# Antibody design against 5-formyltetrahydrofolate cyclo-ligase

The site addressed here, on 5-formyltetrahydrofolate cyclo-ligase from Pasteurellaceae, poses a mixed chemical problem. Nonpolar loops and strands with exposed backbone lie beside arginine-rich helices and scattered glutamates. A binder has to cover the greasy surface while leaving nearby charges and backbone groups with a partner or access to water.

The binder is an antibody Fv, numbered sequentially along each chain. All structures and changes in binding below come from computation, not measurement.

Target sequence: MTLGTIVSNMASSVQAQRRQIRRRMQAQRQQLSIEQQQQAERRICEQALALIERRKAQTIALYLAFNGEVSTALLIEKLWQAGKTVCLPRLHPFAAGHLLFFRYQPDSVLQANVFSIPEPALDLTTLIPQAELDMIFTPLVAFDKQGNRLGMGGGFYDRTLQHWQRKNFLPVGLAHRCQEVEQLPIEEWDVPLAQILVG

Starting Fv: VH: EVQLVESGGGLVQPGGSLRLSCAASGFTLSDRAIHWVRQAPGKGLEWVASIIPLMDRESYADSVKGRFTISADTSKNTAYLQMNSLRAEDTAVYYCARPAASDPGADEDDRRAYWGQGTLVTVSS VL: DIQMTQSPSSLSASVGDRVTITCRASQSIYYYLLAWYQQKPGKAPKLLIYSVYTLASGVPSRFSGSRSGTDFTLTISSLQPEDFATYYCQQTGAGSASTFGQGTKVELK

Modelled complex:
């Protein structure tokens, strides 16, 4: 058995563990009742609004909840009422694996990308440069007490958040309590968040 | 050309198990969302499950949660639906589908929906 | 799951008639991935409209989609003989799984 084979087996094992955790957490998350989801949404909204006010944030990127993710619908509505600029991500049309952010308003039209995920239209008049973002609320599948997170596959947020300590935005994870695990198997490309809000 | 071919249907007793396959050709299955949709005889369409293999995302209808598992084998370009604890109400033609992307900047092929011909699952004693 | 309620469940119409089919979502949503499908007996469904308004490739302009709040409408401006079929709406939301309406059968009067 060569060293290259041993290293390859180790990397494959970490990826397999991450896939297993993703499947387990997605299943647990989807079993939450409507009432549990609504309560988590309210708790997250309260925590997020307080953080936004402390940071004097004006331009906030969020996500639309998918597959039992903590819903951001209430938070988005509150941010609009407060006169904040709300942004949603979409796939970069030319840089594979990267995200762009576009202003999201109540009358905005969304489109399904090739993954069937809703995203804002590619309308350059609503493009918000990353440098103008004050906060990015990031979905995640799992997190641990050390602050590591496991996102969905593809690495889109990891690329977006790379070197965030040198950038103008604060990256904040939103999670259900059931998404906490004891210890995550980490990869070298994983990017830690500034904090994680738990519903 | 894009094709989806379902297989694995048949007759099974209540409480039994069955595994359906959806062989994809003409596109890379892991780069898309794949859905299972069923239609009971004389009834309407019912979404069953979806998978986005690249993102390890799976979702299930309430009627099948805990009993059905969707998966994909990217090396075979094939999606699967493992059906356990089958009930009479699971009797249906099962379709595999690749939904259309609605982004006008996507290729014309990506903006098309593709469905297989379906495979019949009959659950009876 | 979000429920999609179609109405009517069936209708009888003549060639040349204007036909309207409605789908109502069970809750308010801030975005819509809503599609309309046509299905003829023994065939897989055919996509007519996606993203509420947009005709799929090769679909005649007599088909159109519209929205008012949580109500979505498929309109056939002048019914043709090949349009006798069952029609389904499908919603795919950000926070939930996909859902089909129960269908509307359009029959020759």
């Amino acid at each position: 058995m060569t060293l290259g084979t041993i290293v390859s087996n180790m990397a494959s094992s970490v990826q397999a563990q991450r896939r297993q955790i993703r499947r387990r957490m997605q299943a647990q998350r989807q079993q939450l009742s409507i009432e549990q989801q609504q309560q988590a949404e309210r708790r997250i909204c309260e925590q997020a609004l307080a953080l936004i006010e402390r940071r004097k944030a004006q331009t906030i990127a969020l996500y639309l909840a998918f597959n039992g993710e903590v819903s951001t619908a209430l938070l988005i509505e509150k941010l609009w009422q407060a006169g904040k600029t709300v942004c949603l991500p979409r796939l970069h049309p030319f840089a594979a694996g990267h995200l762009l952010f576009f202003r999201y308003q109540p009358d905005s039209v969304l489109q399904a990308n090739v993954f069937s995920i809703p995203e804002p239209a590619l309308d350059l008049t609503t493009l918000i440069p990353q440098a103008e973002l004050d906060m990015i609320f990031t979905p995640l599948v799992a997190f641990d007490k050390q602050g590591n997170r496991l996102g969905m596959g593809g690495g889109f947020y990891d690329r977006t958040l790379q070197h965030w300590q040198r950038k103008n935005f604060l990256p904040v994870g939103l999670a259900h309590r059931c998404q906490e695990v004891e210890q995550l198997p980490i990869e070298e490309w994983d990017v830690p968040l500034a904090q994680i809000l738990v519903g | 050309e894009v094709q989806l071919v379902e297989s694995g249907g048949g007759l099974v007793q209540p409480g039994g198990s069955l595994r359906l396959s959806c062989a994809a050709s003409g596109f890379t299955l892991s780069d898309r969302a794949i859905h299972w949709v069923r239609q009971a005889p004389g009834k309407g369409l019912e979404w069953v499950a979806s998978i986005i293999p690249l993102m390890d995302r799976e979702s299930y209808a309430d009627s099948v949660k805990g009993r059905f598992t969707i998966s994909a084998d990217t090396s075979k370009n094939t999606a699967y639906l493992q059906m356990n604890s089958l009930r009479a109400e699971d009797t249906a033609v099962y379709y595999c589908a690749r939904p259309a992307a609605s982004d006008p900047g996507a290729d014309e092929d990506d903006r098309r929906a593709y469905w297989g011909q379906g495979t019949l699952v009959t659950v009876s004693s | 799951d979000i429920q999609m309620t179609q109405s009517p469940s069936s209708l009888s119409a003549s060639v040349g008639d204007r036909v309207t089919i409605t789908c109502r979502a069970s809750q308010s949503i801030y975005y819509y991935l809503l599609a309309w499908y046509q299905q003829k007996p023994g065939k897989a469904p055919k996509l007519l409209i996606y993203s509420v308004y947009t005709l799929a490739s090769g679909v005649p302009s007599r088909f159109s989609g519209s929205r008012s709040g949580t109500d979505f409408t498929l309109t056939i401006s002048s019914l043709q003989p090949e349009d006798f079929a069952t029609y389904y709406c499908q919603q795919t939301g950000a926070g939930s799984a996909s859902t089909f309406g129960q269908g509307t059968k359009v029959e020759l009067k």

In the starting model, CDR-H2 lies against target F66, F115, I117, M152 and F156 and forms salt bridges with target R22, R23 and E69. CDR-H3 follows target A112 to V114, and CDR-L1 covers target L64, L110 and P118. Each trial is compared with the parent, the best design up to that point.

## Trial 1: light-chain Y31→H and A94→F

Light-chain Y31 in CDR-L1 packs against target L64, L110 and P118, while A94 in CDR-L3 only grazes target A65. If the binder undergoes both replacements, its complex is predicted to form much less readily.

The variant cannot be placed on the target with confidence, so its contacts are unknown. Histidine is smaller and more polar than tyrosine and phenylalanine far bulkier than alanine, but neither can be singled out. The parent stays.

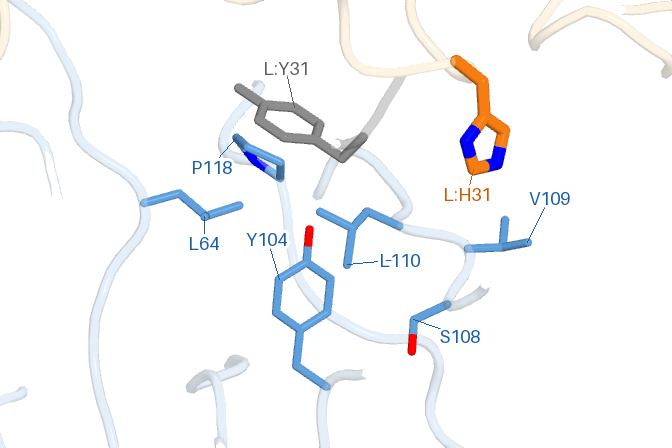
Light-chain Y31→H, laid onto the parent's pose near target L64, L110 and P118, with the old side chain gray, the new one orange and target residues blue. These views use one predicted model apiece and draw its polar contacts as dashes; the text goes by what most predictions agree on, which may be fewer bonds.

## Trial 2: heavy-chain S102→R

Heavy-chain S102 in CDR-H3 makes a backbone-to-backbone hydrogen bond with target A112. When S102→R is applied, predicted contact with the target should weaken sharply.

No reliable pose emerges. Backbone pairing holds the loop close to the target, which may leave little room for a long, charged side chain. Serine is kept.

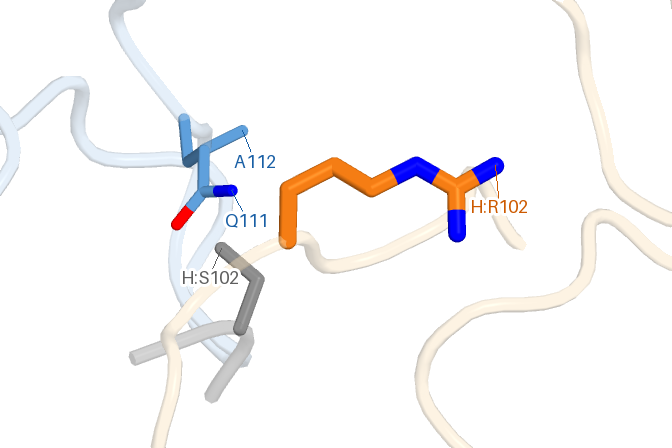
Heavy-chain S102→R beside target Q111 and A112.

## Trial 3: heavy-chain I52→K

Heavy-chain I52 in CDR-H2 sits against target F66, F115 and I117. On this prediction, I52→K would make binding much weaker.

The model again finds no dependable placement. All three partners are nonpolar, so lysine would probably have to shed water from its charged tip with nothing to compensate. Isoleucine stays.

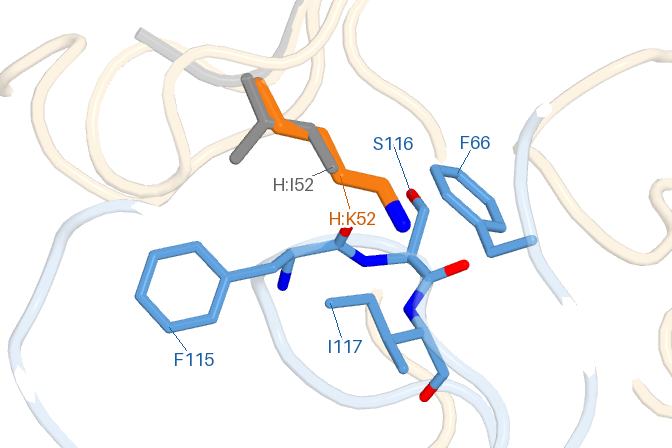
Heavy-chain I52→K, laid onto the parent's pose among target F66, F115 and I117.

## Trial 4: light-chain Y31→W and L33→Y

Light-chain Y31 covers target L64, L110 and P118, and L33 rests on target Q111, A112 and P118. With both replacements, the complex is expected to form far less readily.

W31 holds no consistent contact, and Y33 reaches only target A112. Two enlarged side chains may crowd each other or push the loop off target P118, though their separate effects are unknown. Neither is kept.

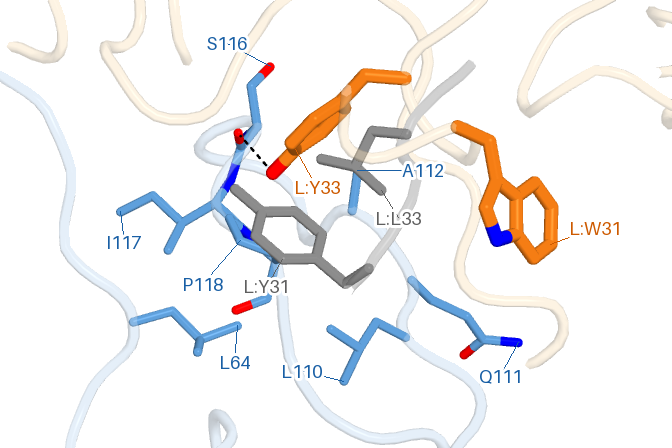
Light-chain Y31→W and L33→Y near target L64, L110, A112 and P118.

## Trial 5: light-chain L33→F

Here the leucine against target Q111, A112 and P118 is replaced alone. When L33→F is applied, modelled contact with the target should weaken.

F33 touches the same three residues, so the contacts do not explain the loss. A rigid, flat ring may fit this spot less comfortably than a branched chain. The parent stands.

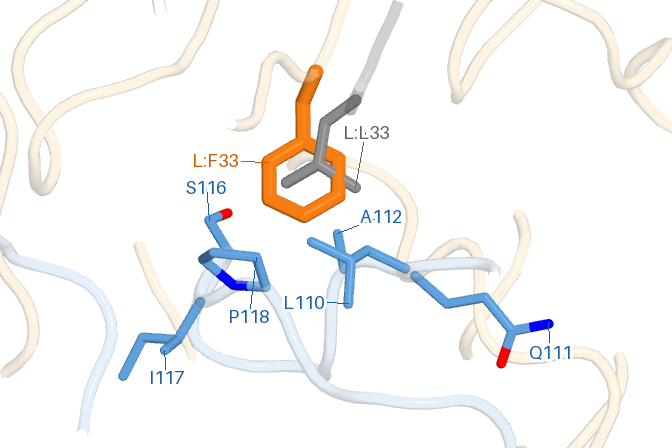
Light-chain L33→F against target Q111, A112 and P118.

## Trial 6: light-chain Y31→F

This replacement removes the hydroxyl from the ring that lies on target L64, L110 and P118. On this prediction, Y31→F would leave binding about the same.

F31 keeps all three contacts, and heavy-chain D56 gains a salt bridge with target R23. The hydroxyl appears dispensable, but with no clear advantage to removing it, tyrosine stays.

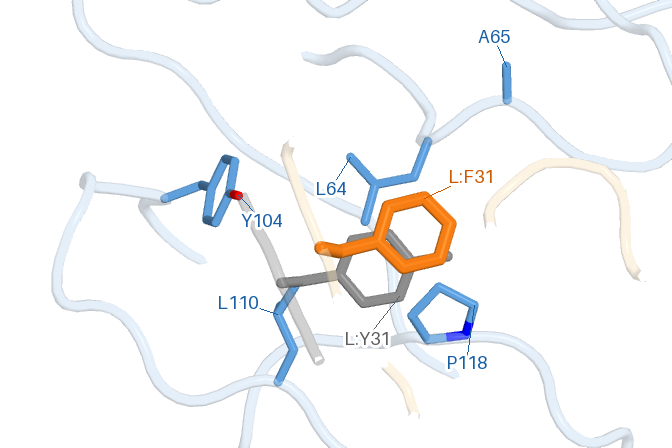
Light-chain Y31→F against target L64, L110 and P118.

## Trial 7: heavy-chain P99→I and light-chain G95→E

Heavy-chain P99 in CDR-H3 just brushes target S116. Light-chain G95 in CDR-L3 pairs its backbone with that of target A65. If the binder undergoes both replacements, the complex is predicted to form less readily.

I99 remains marginal, while E95 loses the backbone bond and only skims target A65, F66 and N67. Light-chain Y30 gains target Y104, but heavy-chain R32 loses its hydrogen bond to the target V114 backbone. Glycine may permit a close approach that glutamate cannot, although losing proline could also reshape CDR-H3. Both replacements are dropped.

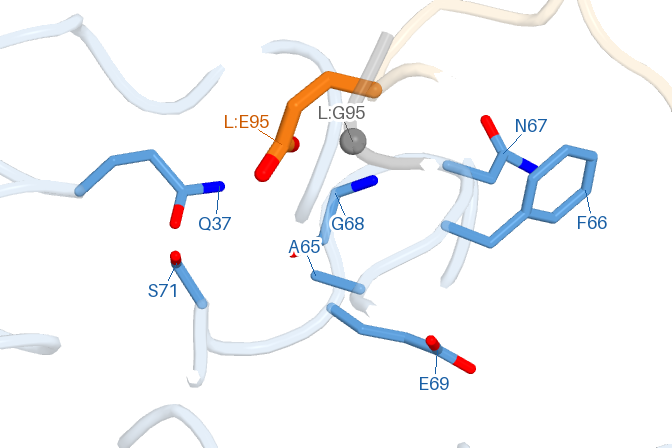
Light-chain G95→E beside target A65, F66 and N67.

## Trial 8: light-chain L33→P

The parent's light-chain L33 spans target Q111, A112 and P118. When L33→P is applied, predicted binding should persist essentially unchanged.

P33 touches only target P118. Giving up the other contacts costs little, which suggests that fitting the space matters more here than covering it. Leucine is retained.

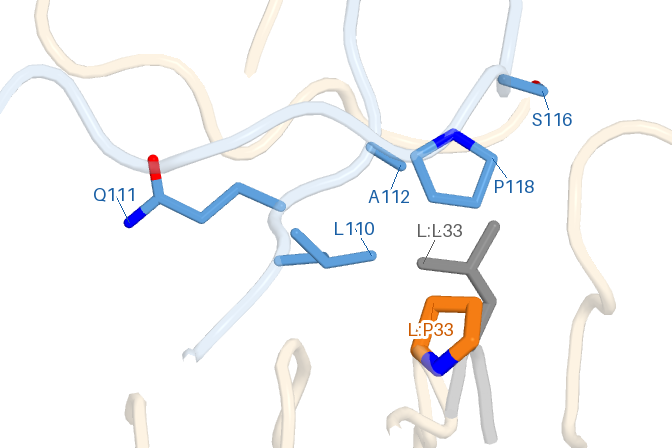
Light-chain L33→P near target Q111, A112 and P118.

## Trial 9: heavy-chain D31→I

Heavy-chain D31 in CDR-H1 has only glancing contact with target V114 and F115. On this prediction, D31→I would make binding no appreciably stronger or weaker.

I31 packs against target residue L3, near the N-terminus. This nonpolar contact is probably too peripheral to matter, and the replacement is not kept.

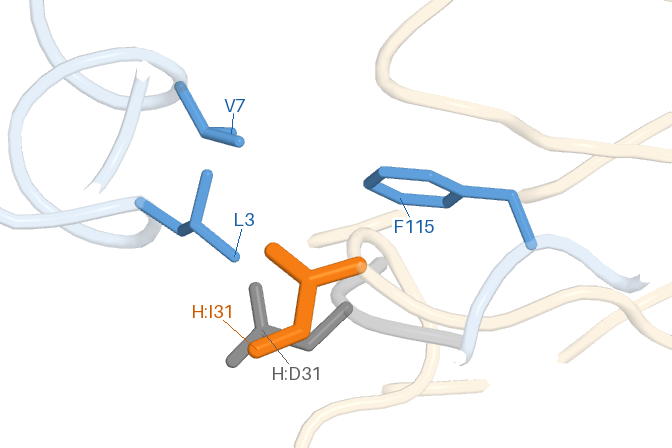
Heavy-chain D31→I with target residues L3, V7 and F115.

## Trial 10: light-chain Y31→N and L33→I

Together, light-chain Y31 and L33 cover target L64, L110, Q111, A112 and P118. With both replaced, the complex is expected to form about as readily.

Neither new residue keeps a stable contact, so the contacts do not account for the even result. It suggests that these positions are not essential anchors and that other loops can hold the pose. The parent is unchanged.

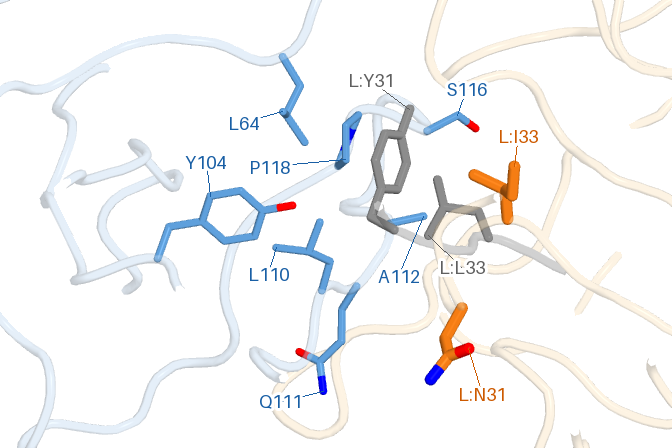
Light-chain Y31→N and L33→I near target L64, L110, A112 and P118.

## Trial 11: heavy-chain D103→S

Heavy-chain D103 in CDR-H3 forms a salt bridge with target R90 but also lies close to the like charge of target E119. When D103→S is applied, predicted contact with the target should strengthen.

S103 has no lasting contact of its own, and neighbouring heavy-chain P104 now packs on target P93. Repulsion from the glutamate, plus the cost of desolvating aspartate, probably outweighs the salt bridge. This variant becomes the parent.

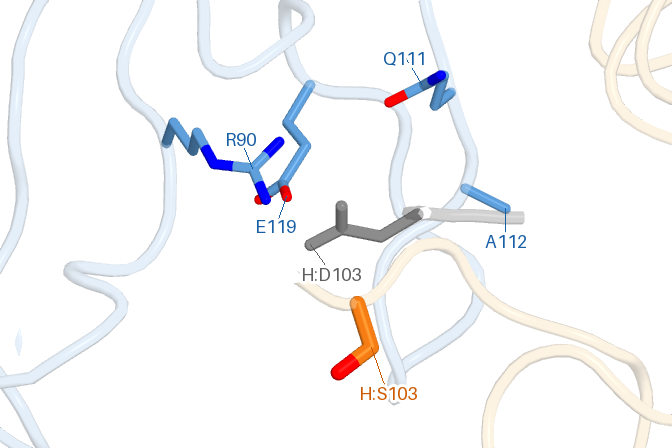
Heavy-chain D103→S near target R90 and E119.

## Trial 12: light-chain L33→F

In the parent carrying heavy-chain S103, light-chain L33 touches target A112 and P118. On this prediction, L33→F would make binding weaker.

F33 adds target L110 and Q111, but light-chain S51 loses its hydrogen bond to the target A112 backbone. The heavy chain also shifts: M55 trades packing on target M152 for a backbone bond with target G153, S103 bonds to target E119, and P104 moves from target P93 to Q111. The ring may gain its contacts by unsettling others. Leucine stays.

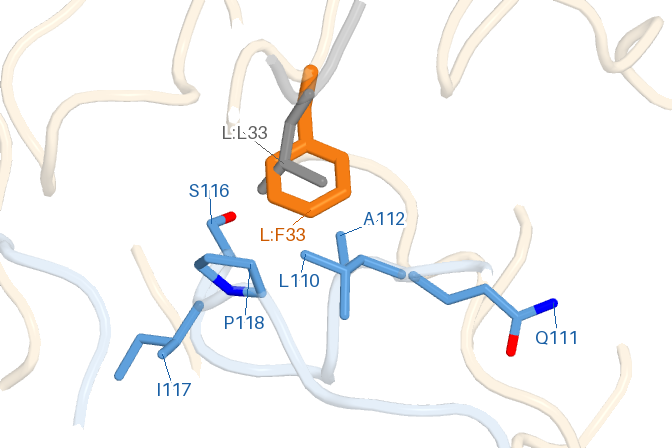
Light-chain L33→F against target L110, Q111, A112 and P118.

## Trial 13: heavy-chain S102→K and light-chain S96→D

Heavy-chain S102 now packs against and hydrogen-bonds to target Q111, besides pairing with the target A112 backbone. Light-chain S96 in CDR-L3 rests on target N67. If the binder undergoes both replacements, the complex is predicted to form less readily.

K102 keeps the packing and backbone pairing but loses the bond to target Q111. D96 keeps its packing and adds bonds to the backbone of target N67 and G68, while heavy-chain L54 gains a backbone bond with target G154 and packing on target F156. Given the arginine result, lysine is a plausible cause of the loss, but it is not isolated. Both are discarded.

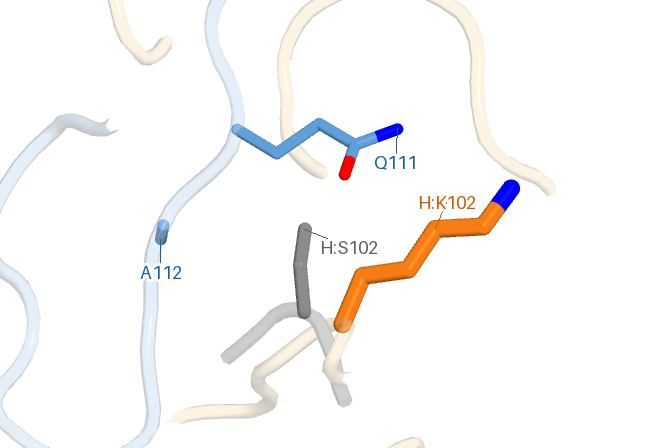
Heavy-chain S102→K beside target Q111 and A112.

## Trial 14: heavy-chain M55→F and D110→Y

Heavy-chain M55 in CDR-H2 sits among target F115, I117, M152 and F156, while D110 in CDR-H3 hardly reaches target V114. When both replacements are applied, modelled contact with the target should strengthen.

F55 keeps all four partners and adds target G153. Y110 packs on target V114, although heavy-chain R32 loses its bond to that residue's backbone. Both rings plausibly bury more nonpolar surface, and the credit cannot be divided. The pair is carried into a new parent.

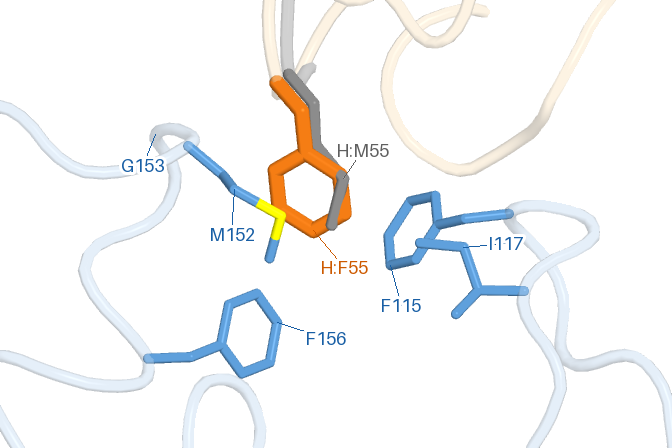
Heavy-chain M55→F among target F115, I117, M152, G153 and F156.

## Trial 15: light-chain L33→F

With heavy-chain F55 and Y110 in place, light-chain L33 lies on target Q111, A112 and P118. On this prediction, L33→F would make binding weaker.

F33 adds target L110. Light-chain Y30 gains packing on target Y104 but loses its hydrogen bond to the target A65 backbone. The same loss in three different parents suggests a poor local fit for the ring. It is not kept.

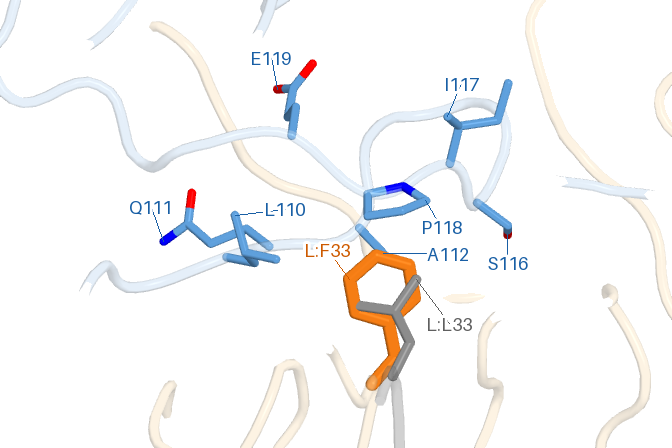
Light-chain L33→F with target L110, Q111, A112 and P118.

## Trial 16: light-chain T92→Q

Light-chain T92 in CDR-L3 makes only slight contact with target S116. If the binder undergoes T92→Q, the complex is expected to form about as readily.

The longer polar side chain finds no regular partner, so there is probably little to gain or lose. Threonine stays.

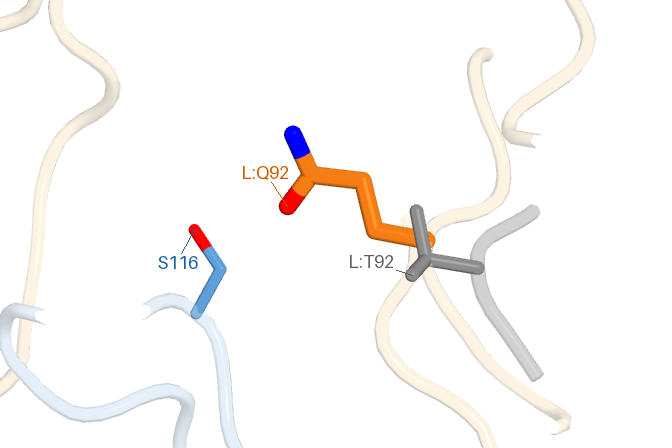
Light-chain T92→Q near target S116.

## The resulting design

The best design carries heavy-chain M55→F, D103→S and D110→Y, with the light chain unchanged. It is predicted to bind far better than the starting Fv, and its modelled interface is moderately confident.

Final Fv: VH: EVQLVESGGGLVQPGGSLRLSCAASGFTLSDRAIHWVRQAPGKGLEWVASIIPLFDRESYADSVKGRFTISADTSKNTAYLQMNSLRAEDTAVYYCARPAASSPGADEDYRRAYWGQGTLVTVSS VL: DIQMTQSPSSLSASVGDRVTITCRASQSIYYYLLAWYQQKPGKAPKLLIYSVYTLASGVPSRFSGSRSGTDFTLTISSLQPEDFATYYCQQTGAGSASTFGQGTKVELK

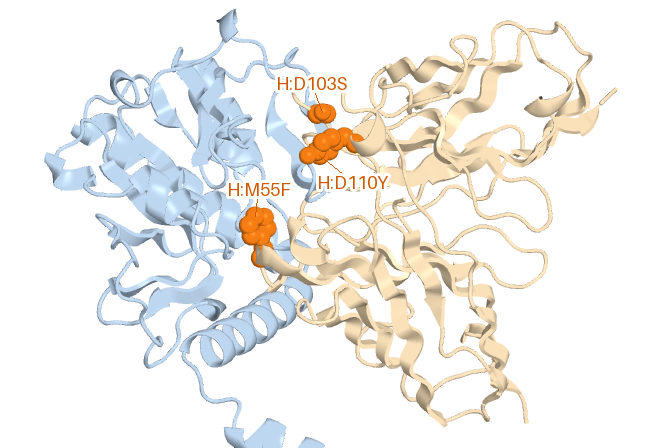
The whole final complex, with the target pale blue, the binder pale orange and side chains that differ from the start as orange spheres.

## What the target wants from a binder

The predictions favor nonpolar cover around target F115. Heavy-chain I52, L54 and F55 provide it, with I52 reaching target F66 and I117, and F55 reaching target M152 and F156. Aromatics at heavy-chain 55 and 110, the latter on target V114, are favored as a pair. Lysine at heavy-chain 52 is strongly disfavored.

Along target Q111 and A112, the predictions favor small, neutral CDR-H3 residues: serine at heavy-chain 102, with its backbone pairing intact, and serine at 103. Long basic side chains at 102 are best avoided, as is aspartate near target E119, even with a salt bridge on offer. Heavy-chain D56, R57 and E58 pair with target R19, E69 and R23 in the final model, though no trial tests them.

On the light chain, tyrosine or phenylalanine suits position 31, though a ring is not essential there. Position 33 is best kept compact and aliphatic, since an aromatic is disfavored even when it touches more of the target. Keeping light-chain G95 is the cautious choice, and the replacements tried at heavy-chain 31 and light-chain 92 bring no predicted benefit.